The target was a MmcQ/YjbR family DNA-binding protein from Chloroflexota.

Target sequence: MVTDGDRAAEEGLAGIRAVLAGFEDVEERLSHGEAAWFVRGGRQVAMFADRHHDDRVAVWIAAPPGVQAALVAARPDRYFRPTYVGPRGWVGAWLDTDCDRDEIGGLLLMAVELARGGRHRRRR

Starting nanobody (VHH) sequence, numbered sequentially like the target: EVQLVESGGGLVQPGRSLTLSCAASGFTISGYAMGWYRQAPGKQRELVAAIYLGLSIYADSVKGRFTISRDNAKNSIYLQMNSLRPEDTALYYCAAWLGLNTPDYWGQGTQVTVSS

In silico complex, binder last:
Amino acid sequence: MVTDGDRAAEEGLAGIRAVLAGFEDVEERLSHGEAAWFVRGGRQVAMFADRHHDDRVAVWIAAPPGVQAALVAARPDRYFRPTYVGPRGWVGAWLDTDCDRDEIGGLLLMAVELARGGRHRRRR
Amino acid sequence: EVQLVESGGGLVQPGRSLTLSCAASGFTISGYAMGWYRQAPGKQRELVAAIYLGLSIYADSVKGRFTISRDNAKNSIYLQMNSLRPEDTALYYCAAWLGLNTPDYWGQGTQVTVSS
Repeated sequence: MVTDGDRAAEEGLAGIRAVLAGFEDVEERLSHGEAAWFVRGGRQVAMFADRHHDDRVAVWIAAPPGVQAALVAARPDRYFRPTYVGPRGWVGAWLDTDCDRDEIGGLLLMAVELARGGRHRRRR
Repeated sequence: EVQLVESGGGLVQPGRSLTLSCAASGFTISGYAMGWYRQAPGKQRELVAAIYLGLSIYADSVKGRFTISRDNAKNSIYLQMNSLRPEDTALYYCAAWLGLNTPDYWGQGTQVTVSS
């Protein structure tokens, strides 16, 4: 039997993949059993958090300084400071409640751009 | 030295408008998140609005009435405050996030008072 949490996870993951599939330089990997997205040769973009240390479904998204604080202050019912990566400015977005898929998509696009700026390149 | 200098505050009647300005020096604002906070007497400082590239974020209490904007050529951000209410009375601070989750730099604040 598919639970509401399972449905939220399936729909949320599909939505993230749909957004990120448009980037040739974004790769999906498994990280601690969860889907995670990286810019090739660069930094991590996002990580799926399916009931990770709680009973919620979320995506953790890389963000520049300030964006986490602003989103959490504006909509604490939609955004939160995730564990581990939250001190680095990452923002969590709940996927198991009414969420704004266009807004999350925009944050994912922002995160790709941010991750490209951290790309390591070897000089010859 | 980084500095944020606010201007444009004042005393206005309810329903009126004000534009706040924040001029930054010591860094180029274009690559960083910038924002406005406010603090009313006896209350905690709260976020009003923030801007990063094309992303604008607003507290629910001001959404639809206030607009944050940025002019990179003038190295400044602005807050257009329309339909002002007495509960908007506060000291308004410009803030910048250069590398931390909390603002690295604050302006001195500009007072907005909305009263009959």

All structures and binding effects described here were predicted by computation, not measured.

## Trial 1: Y52W

Bearing the Y52W substitution, the binder was predicted to bind far less strongly than the starting design, which served as the baseline. Tyr52, in the binder's CDR2, had rested against target Pro64, Val67 and Met110. With tryptophan there, no reliable bound arrangement emerged. The side chain remained aromatic, but its double ring may have been too bulky for this hydrophobic patch.

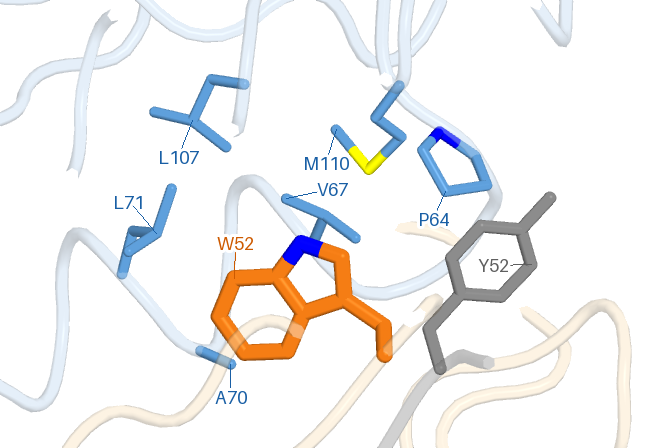
Y52W, with the old side chain in gray, the new one in orange, and target Pro64, Val67, Leu71 and Met110 in blue. Dashes in these pictures mark polar contacts in a single prediction; only those that persist from model to model count as bonds in the text.

## Trial 2: I57L

Within the binder, the I57L change sharply decreased predicted affinity. Ile57 of CDR2 had lain against Ala70 and Leu71 on a target helix, whereas the leucine variant could not be placed with confidence. Because the two side chains are equally large and similarly hydrophobic, the fit probably depended on where the chain branched.

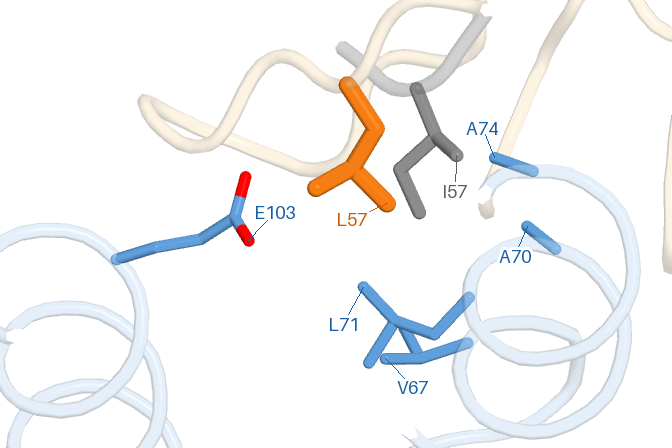
I57L beside target Val67, Ala70, Leu71 and Ala74.

## Trial 3: L55V + G99W + N101L

With L55V + G99W + N101L engineered into it, the binder was expected to be a much looser partner. In the baseline, Leu55 of CDR2 packed against target Val67 and Leu107. In CDR3, Gly99 grazed target Pro65, and Asn101 grazed Gln68 and Ala69. The variant had no dependable binding mode. Shorter reach at position 55, added bulk at 99 or loss of the amide at 101 could each have been responsible.

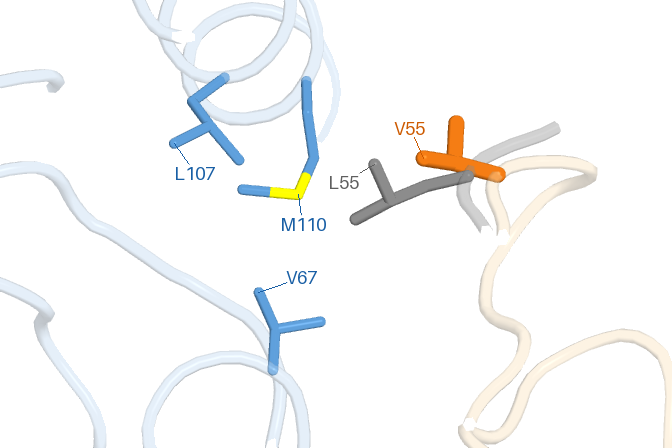
L55V with target Val67, Leu107 and Met110, the variant laid onto the baseline pose.

## Trial 4: Y52I + L53S + W97S

Of the baseline and the Y52I + L53S + W97S variant, the better predicted binder was the baseline, by a wide margin. The binder lost both the Tyr52 ring and Trp97 of CDR3, which had covered target loop residues Pro65 and Gly66. Its Leu53, in CDR2, had made no lasting contact. The variant's position on the target was uncertain. Lost aromatic packing was a plausible cause, although no single substitution could be blamed.

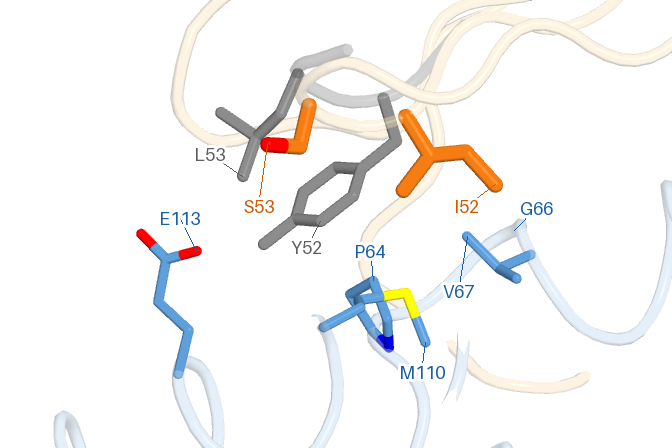
Y52I + L53S overlaid on the baseline pose, with target Pro64, Val67, Met110 and Glu113.

## Trial 5: A33S + Y52F + Y58M

Carrying A33S + Y52F + Y58M, the binder was computed to bind much more weakly. Ala33 of CDR1 had brushed target Pro65 and Gly66, and Tyr58 of CDR2 had brushed Ala74. Phenylalanine preserved the ring at binder position 52, yet no convincing complex resulted. The missing hydroxyl may have mattered, but the accompanying substitutions left that open.

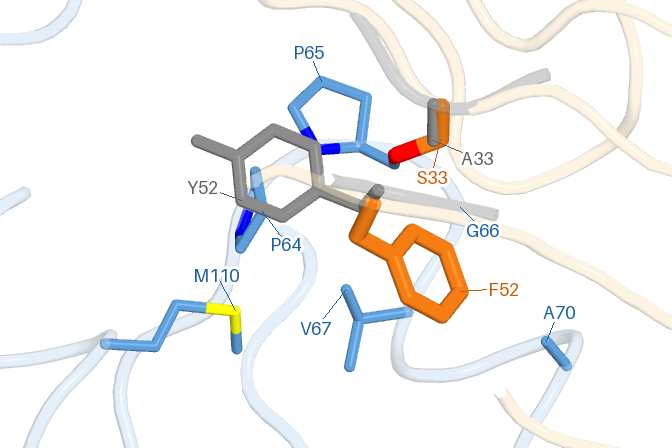
A33S + Y52F near target Pro64, Pro65, Gly66, Val67 and Met110.

## Trial 6: Y52T + I57W + N101V

The combined change Y52T + I57W + N101V greatly lowered modelled affinity, and the binder's orientation became unclear. Threonine offered less surface to target Pro64, Val67 and Met110, tryptophan may have crowded Ala70 and Leu71, and valine removed a polar group near Gln68 and Ala69. These effects could not be separated.

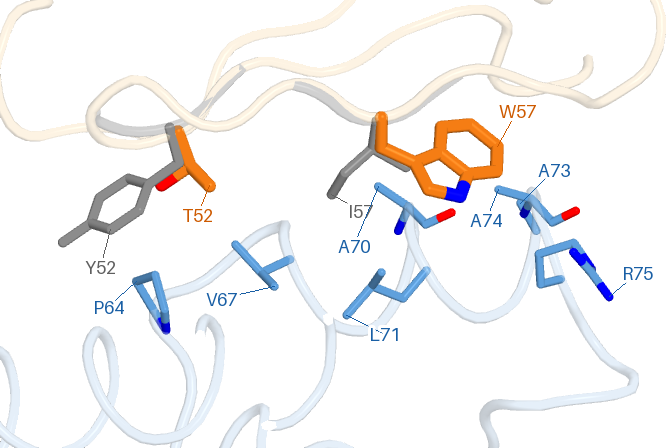
Y52T + I57W superimposed on the baseline pose, with target Pro64, Val67, Ala70, Leu71 and Ala74.

## Trial 7: L55I

Once L55I was introduced, the binder was predicted to be a far looser partner. Its Leu55 had reached target Val67 and Leu107, but the isoleucine variant found no well-defined placement. Like the valine of trial 3, isoleucine branches next to the backbone, a shape that may have suited this position poorly.

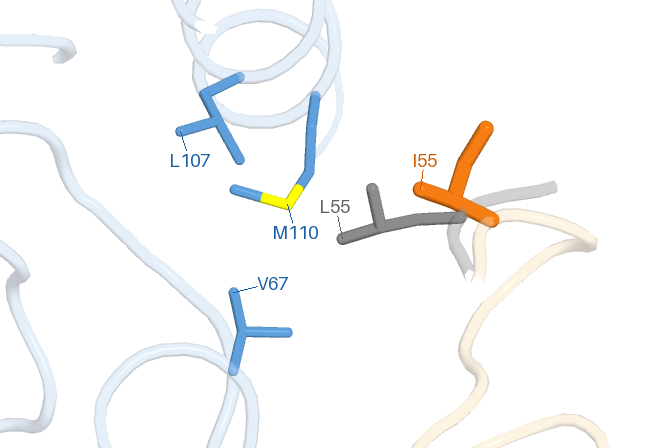
L55I laid onto the baseline pose, beside target Val67, Leu107 and Met110.

## Trial 8: Y52V

Between the baseline and the Y52V variant, the prediction strongly favored the baseline. No trustworthy complex was obtained with valine, which was probably too short to span target Pro64, Val67 and Met110 as the binder's tyrosine had done.

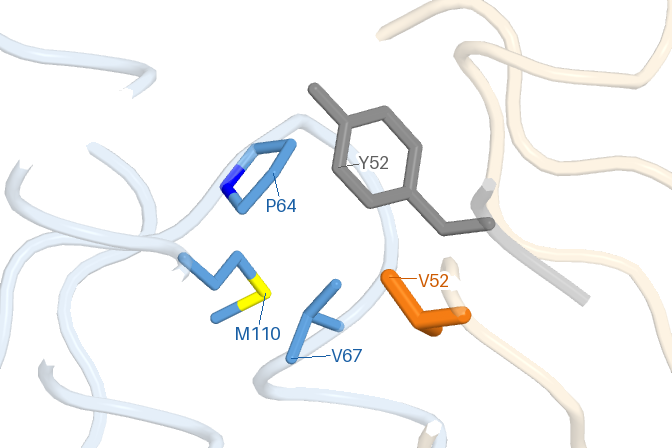
Y52V with target Pro64, Val67 and Met110.

## Trial 9: Y52L

With the Y52L substitution, the binder was expected to bind far less strongly. Leucine offered more reach than valine toward target Pro64, Val67 and Met110, but the bound arrangement was again unresolved. Together with Y52W and Y52V, this suggested that the patch required the particular shape or chemistry of tyrosine, beyond simple hydrophobicity.

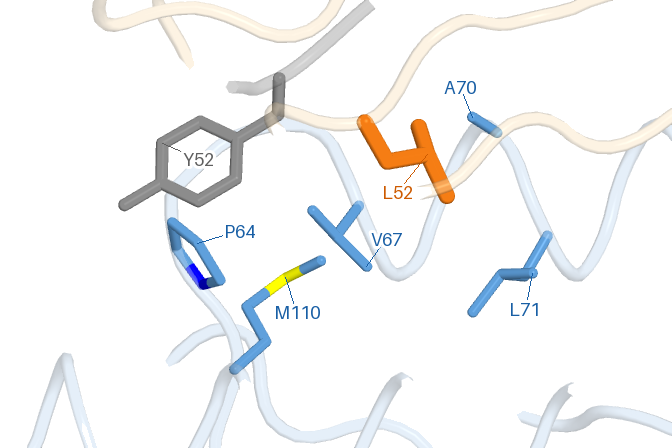
Y52L among target Pro64, Val67, Ala70, Leu71 and Met110.

## Trial 10: L100V

The L100V change left predicted affinity about the same, and it was not carried forward. Leu100 of CDR3 had only skimmed target Pro65 and Gly66, whereas valine packed against Pro65 and Gly89. Closer nonpolar contact with these loops thus brought no evident benefit.

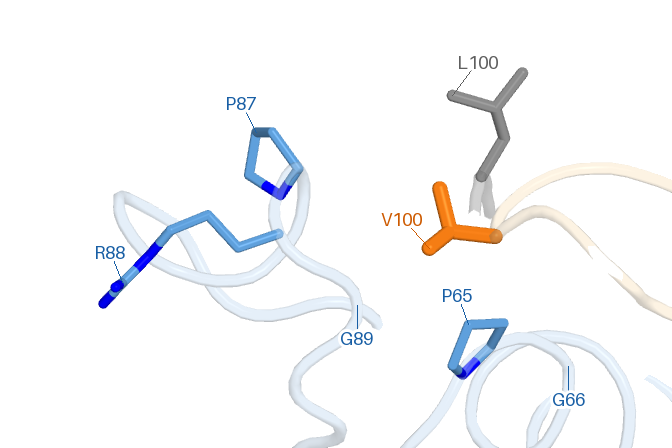
L100V near target Pro65, Gly66 and Gly89.

## Trial 11: L53F

Engineering L53F into the binder made it a much looser partner in the prediction. Its Leu53 had no persistent contact with the target, yet the phenylalanine variant could not be positioned reliably. The contacts did not explain this loss.

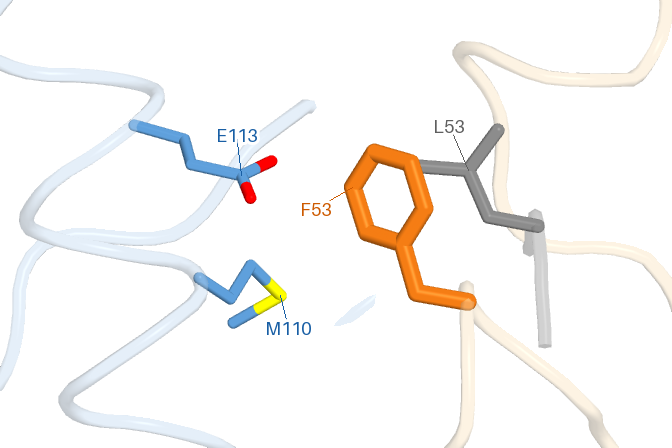
L53F with target Met110 and Glu113.

## Trial 12: G99D

Of the baseline and the G99D variant, the better predicted binder was the variant, which became the new baseline. Gly99 of CDR3 had lightly touched target Pro65. Aspartate kept that contact and also grazed Arg122. No salt bridge was seen, but a negative charge may have been drawn toward the target's arginine-rich tail. Replacing glycine could also have stiffened the binder loop.

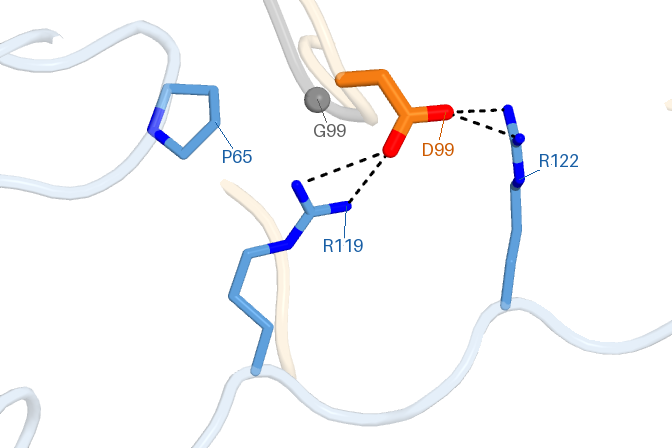
G99D with target Pro65, Arg119 and Arg122.

## Trial 13: L55I

Bearing L55I, now alongside Asp99, the binder was predicted to bind far less strongly than the baseline. This time the contacts could be compared. Binder Leu55 packed against target Val67 and Leu107, whereas Ile55 met Leu107 and Met110. Contact with Met110 apparently did not compensate for losing Val67, and leucine was retained.

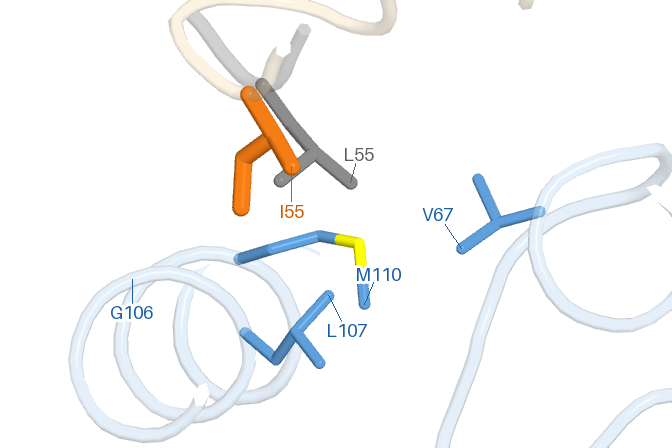
L55I beside target Val67, Gly106, Leu107 and Met110.

## Trial 14: L100S

Within the binder, the L100S change greatly increased computed affinity, and it joined G99D in the baseline. Serine, like leucine, made only glancing contact with target Pro65 and Gly66. The difference appeared at the neighboring binder residue, Asn101, which gained hydrogen bonds to the backbone of target Gly66 and Gln68 and packed against Gln68.

A small polar side chain may have let CDR3 settle into a better position, which the hydrophobic valine of trial 10 apparently had not done. A substitution can act through its neighbors while its own contacts hardly change.

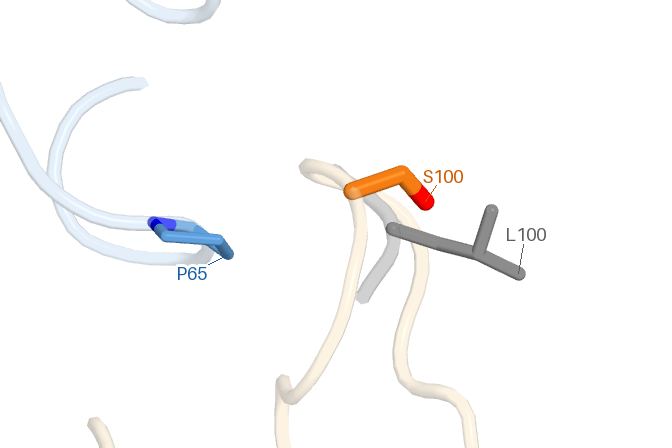
L100S next to target Pro65.

## Trial 15: G31E + L53E + L55W

With G31E + L53E + L55W built in, the binder was predicted to be a tighter partner, and all three substitutions entered the baseline. Binder positions 31 and 53 had lacked stable contacts. Now Glu31 of CDR1 brushed target Arg119, His120 and Arg121, and Glu53 formed a salt bridge with Arg119. Trp55 kept leucine's contacts with target Val67 and Leu107 and extended to Leu71 and Met110. The backbone of binder Tyr58 also gained a hydrogen bond to target Arg75.

Charge pairing with the basic tail and broader coverage of the hydrophobic helices were both plausible contributors, but none of these substitutions was tested alone.

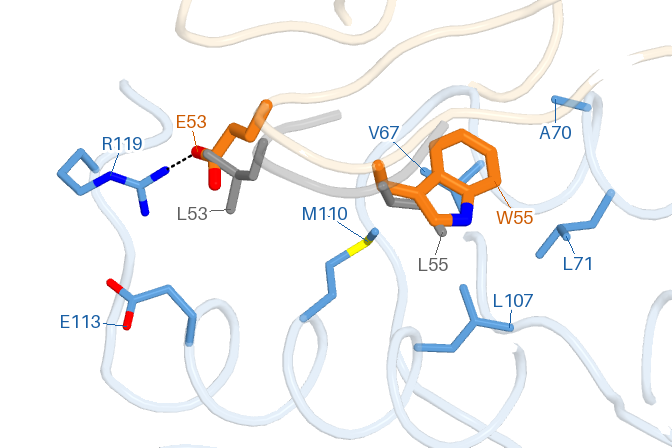
L53E + L55W with target Val67, Leu71, Leu107, Met110 and Arg119.

## Trial 16: Y32D + Y52M + S100Y

Between the baseline and the Y32D + Y52M + S100Y variant, the baseline was by far the better modelled binder. Tyr32 of CDR1 had leaned on target His120, Tyr52 had occupied its hydrophobic patch, and Ser100 had skimmed target Pro65 and Gly66. The variant gave no credible bound structure. Earlier trials made the loss of Tyr52 a likely cause, though removing the ring at position 32 or adding one at 100 may also have hurt.

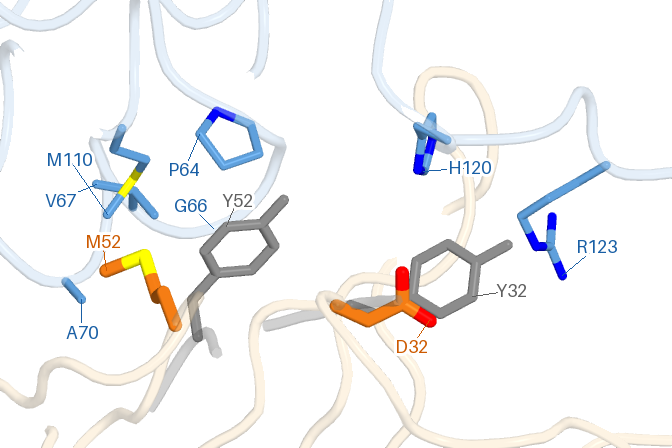
Y32D + Y52M overlaid on the baseline pose, with target Pro64, Val67, Met110, His120 and Arg123.

## Trial 17: E31Y

Carrying E31Y, the binder was predicted to bind with roughly unchanged strength, so Glu31 stayed. Its light contacts with target Arg119, His120 and Arg121 gave way to a hydrogen bond from the backbone of binder Tyr31 to His120. A negative charge at position 31 therefore seemed dispensable.

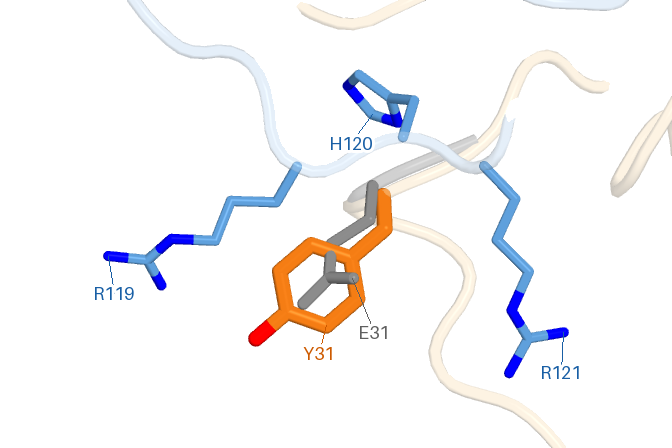
E31Y beside target Arg119, His120 and Arg121.

## The final design

The best design was that of trial 15. It carried G31E + L53E + L55W + G99D + L100S, had a confidently modelled interface, and was predicted to bind far more strongly than the starting nanobody.

Final sequence: EVQLVESGGGLVQPGRSLTLSCAASGFTISEYAMGWYRQAPGKQRELVAAIYEGWSIYADSVKGRFTISRDNAKNSIYLQMNSLRPEDTALYYCAAWLDSNTPDYWGQGTQVTVSS

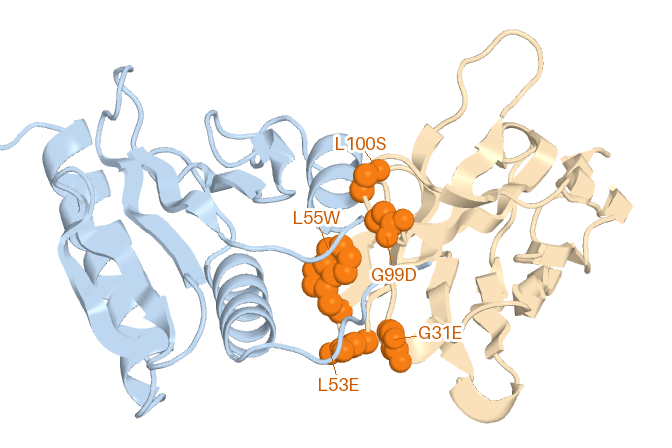
The final complex, with the target in pale blue, the binder in pale orange, and side chains that differ from the start as orange spheres.

The predictions favored a closely fitted hydrophobic center in CDR2. Binder Tyr52 lay on target Pro64, Val67 and Met110, and Ile57 lay along Ala70, Leu71, Ala74 and Arg75. Position 55 suited a hydrophobic side chain that reached both Val67 and Leu107 of the target, as leucine and tryptophan did. Framework Leu47 extended this surface over target Ala70, Ala73 and Ala74.

At the target loop, the favored arrangement had binder Trp97 against Pro65 and Gly66, a small polar serine at position 100, and Asn101 hydrogen-bonded to the backbone of target Gly66, Gln68 and Ala69.

Toward the target's basic tail, the predictions favored aspartate at binder position 99 and, less certainly, glutamate at 53 paired with Arg119. Binder Tyr32 met target His120, while Leu98 and Tyr105 met Arg123. Elsewhere, framework Asp60 formed a salt bridge with target Arg75, although the like charge of binder Lys63 lay close by.

The substitutions to avoid, according to the predictions, were replacements of Tyr52, leucine at 57, phenylalanine at 53, and isoleucine or possibly valine at 55. In CDR2, even exchanging leucine and isoleucine carried a large predicted cost.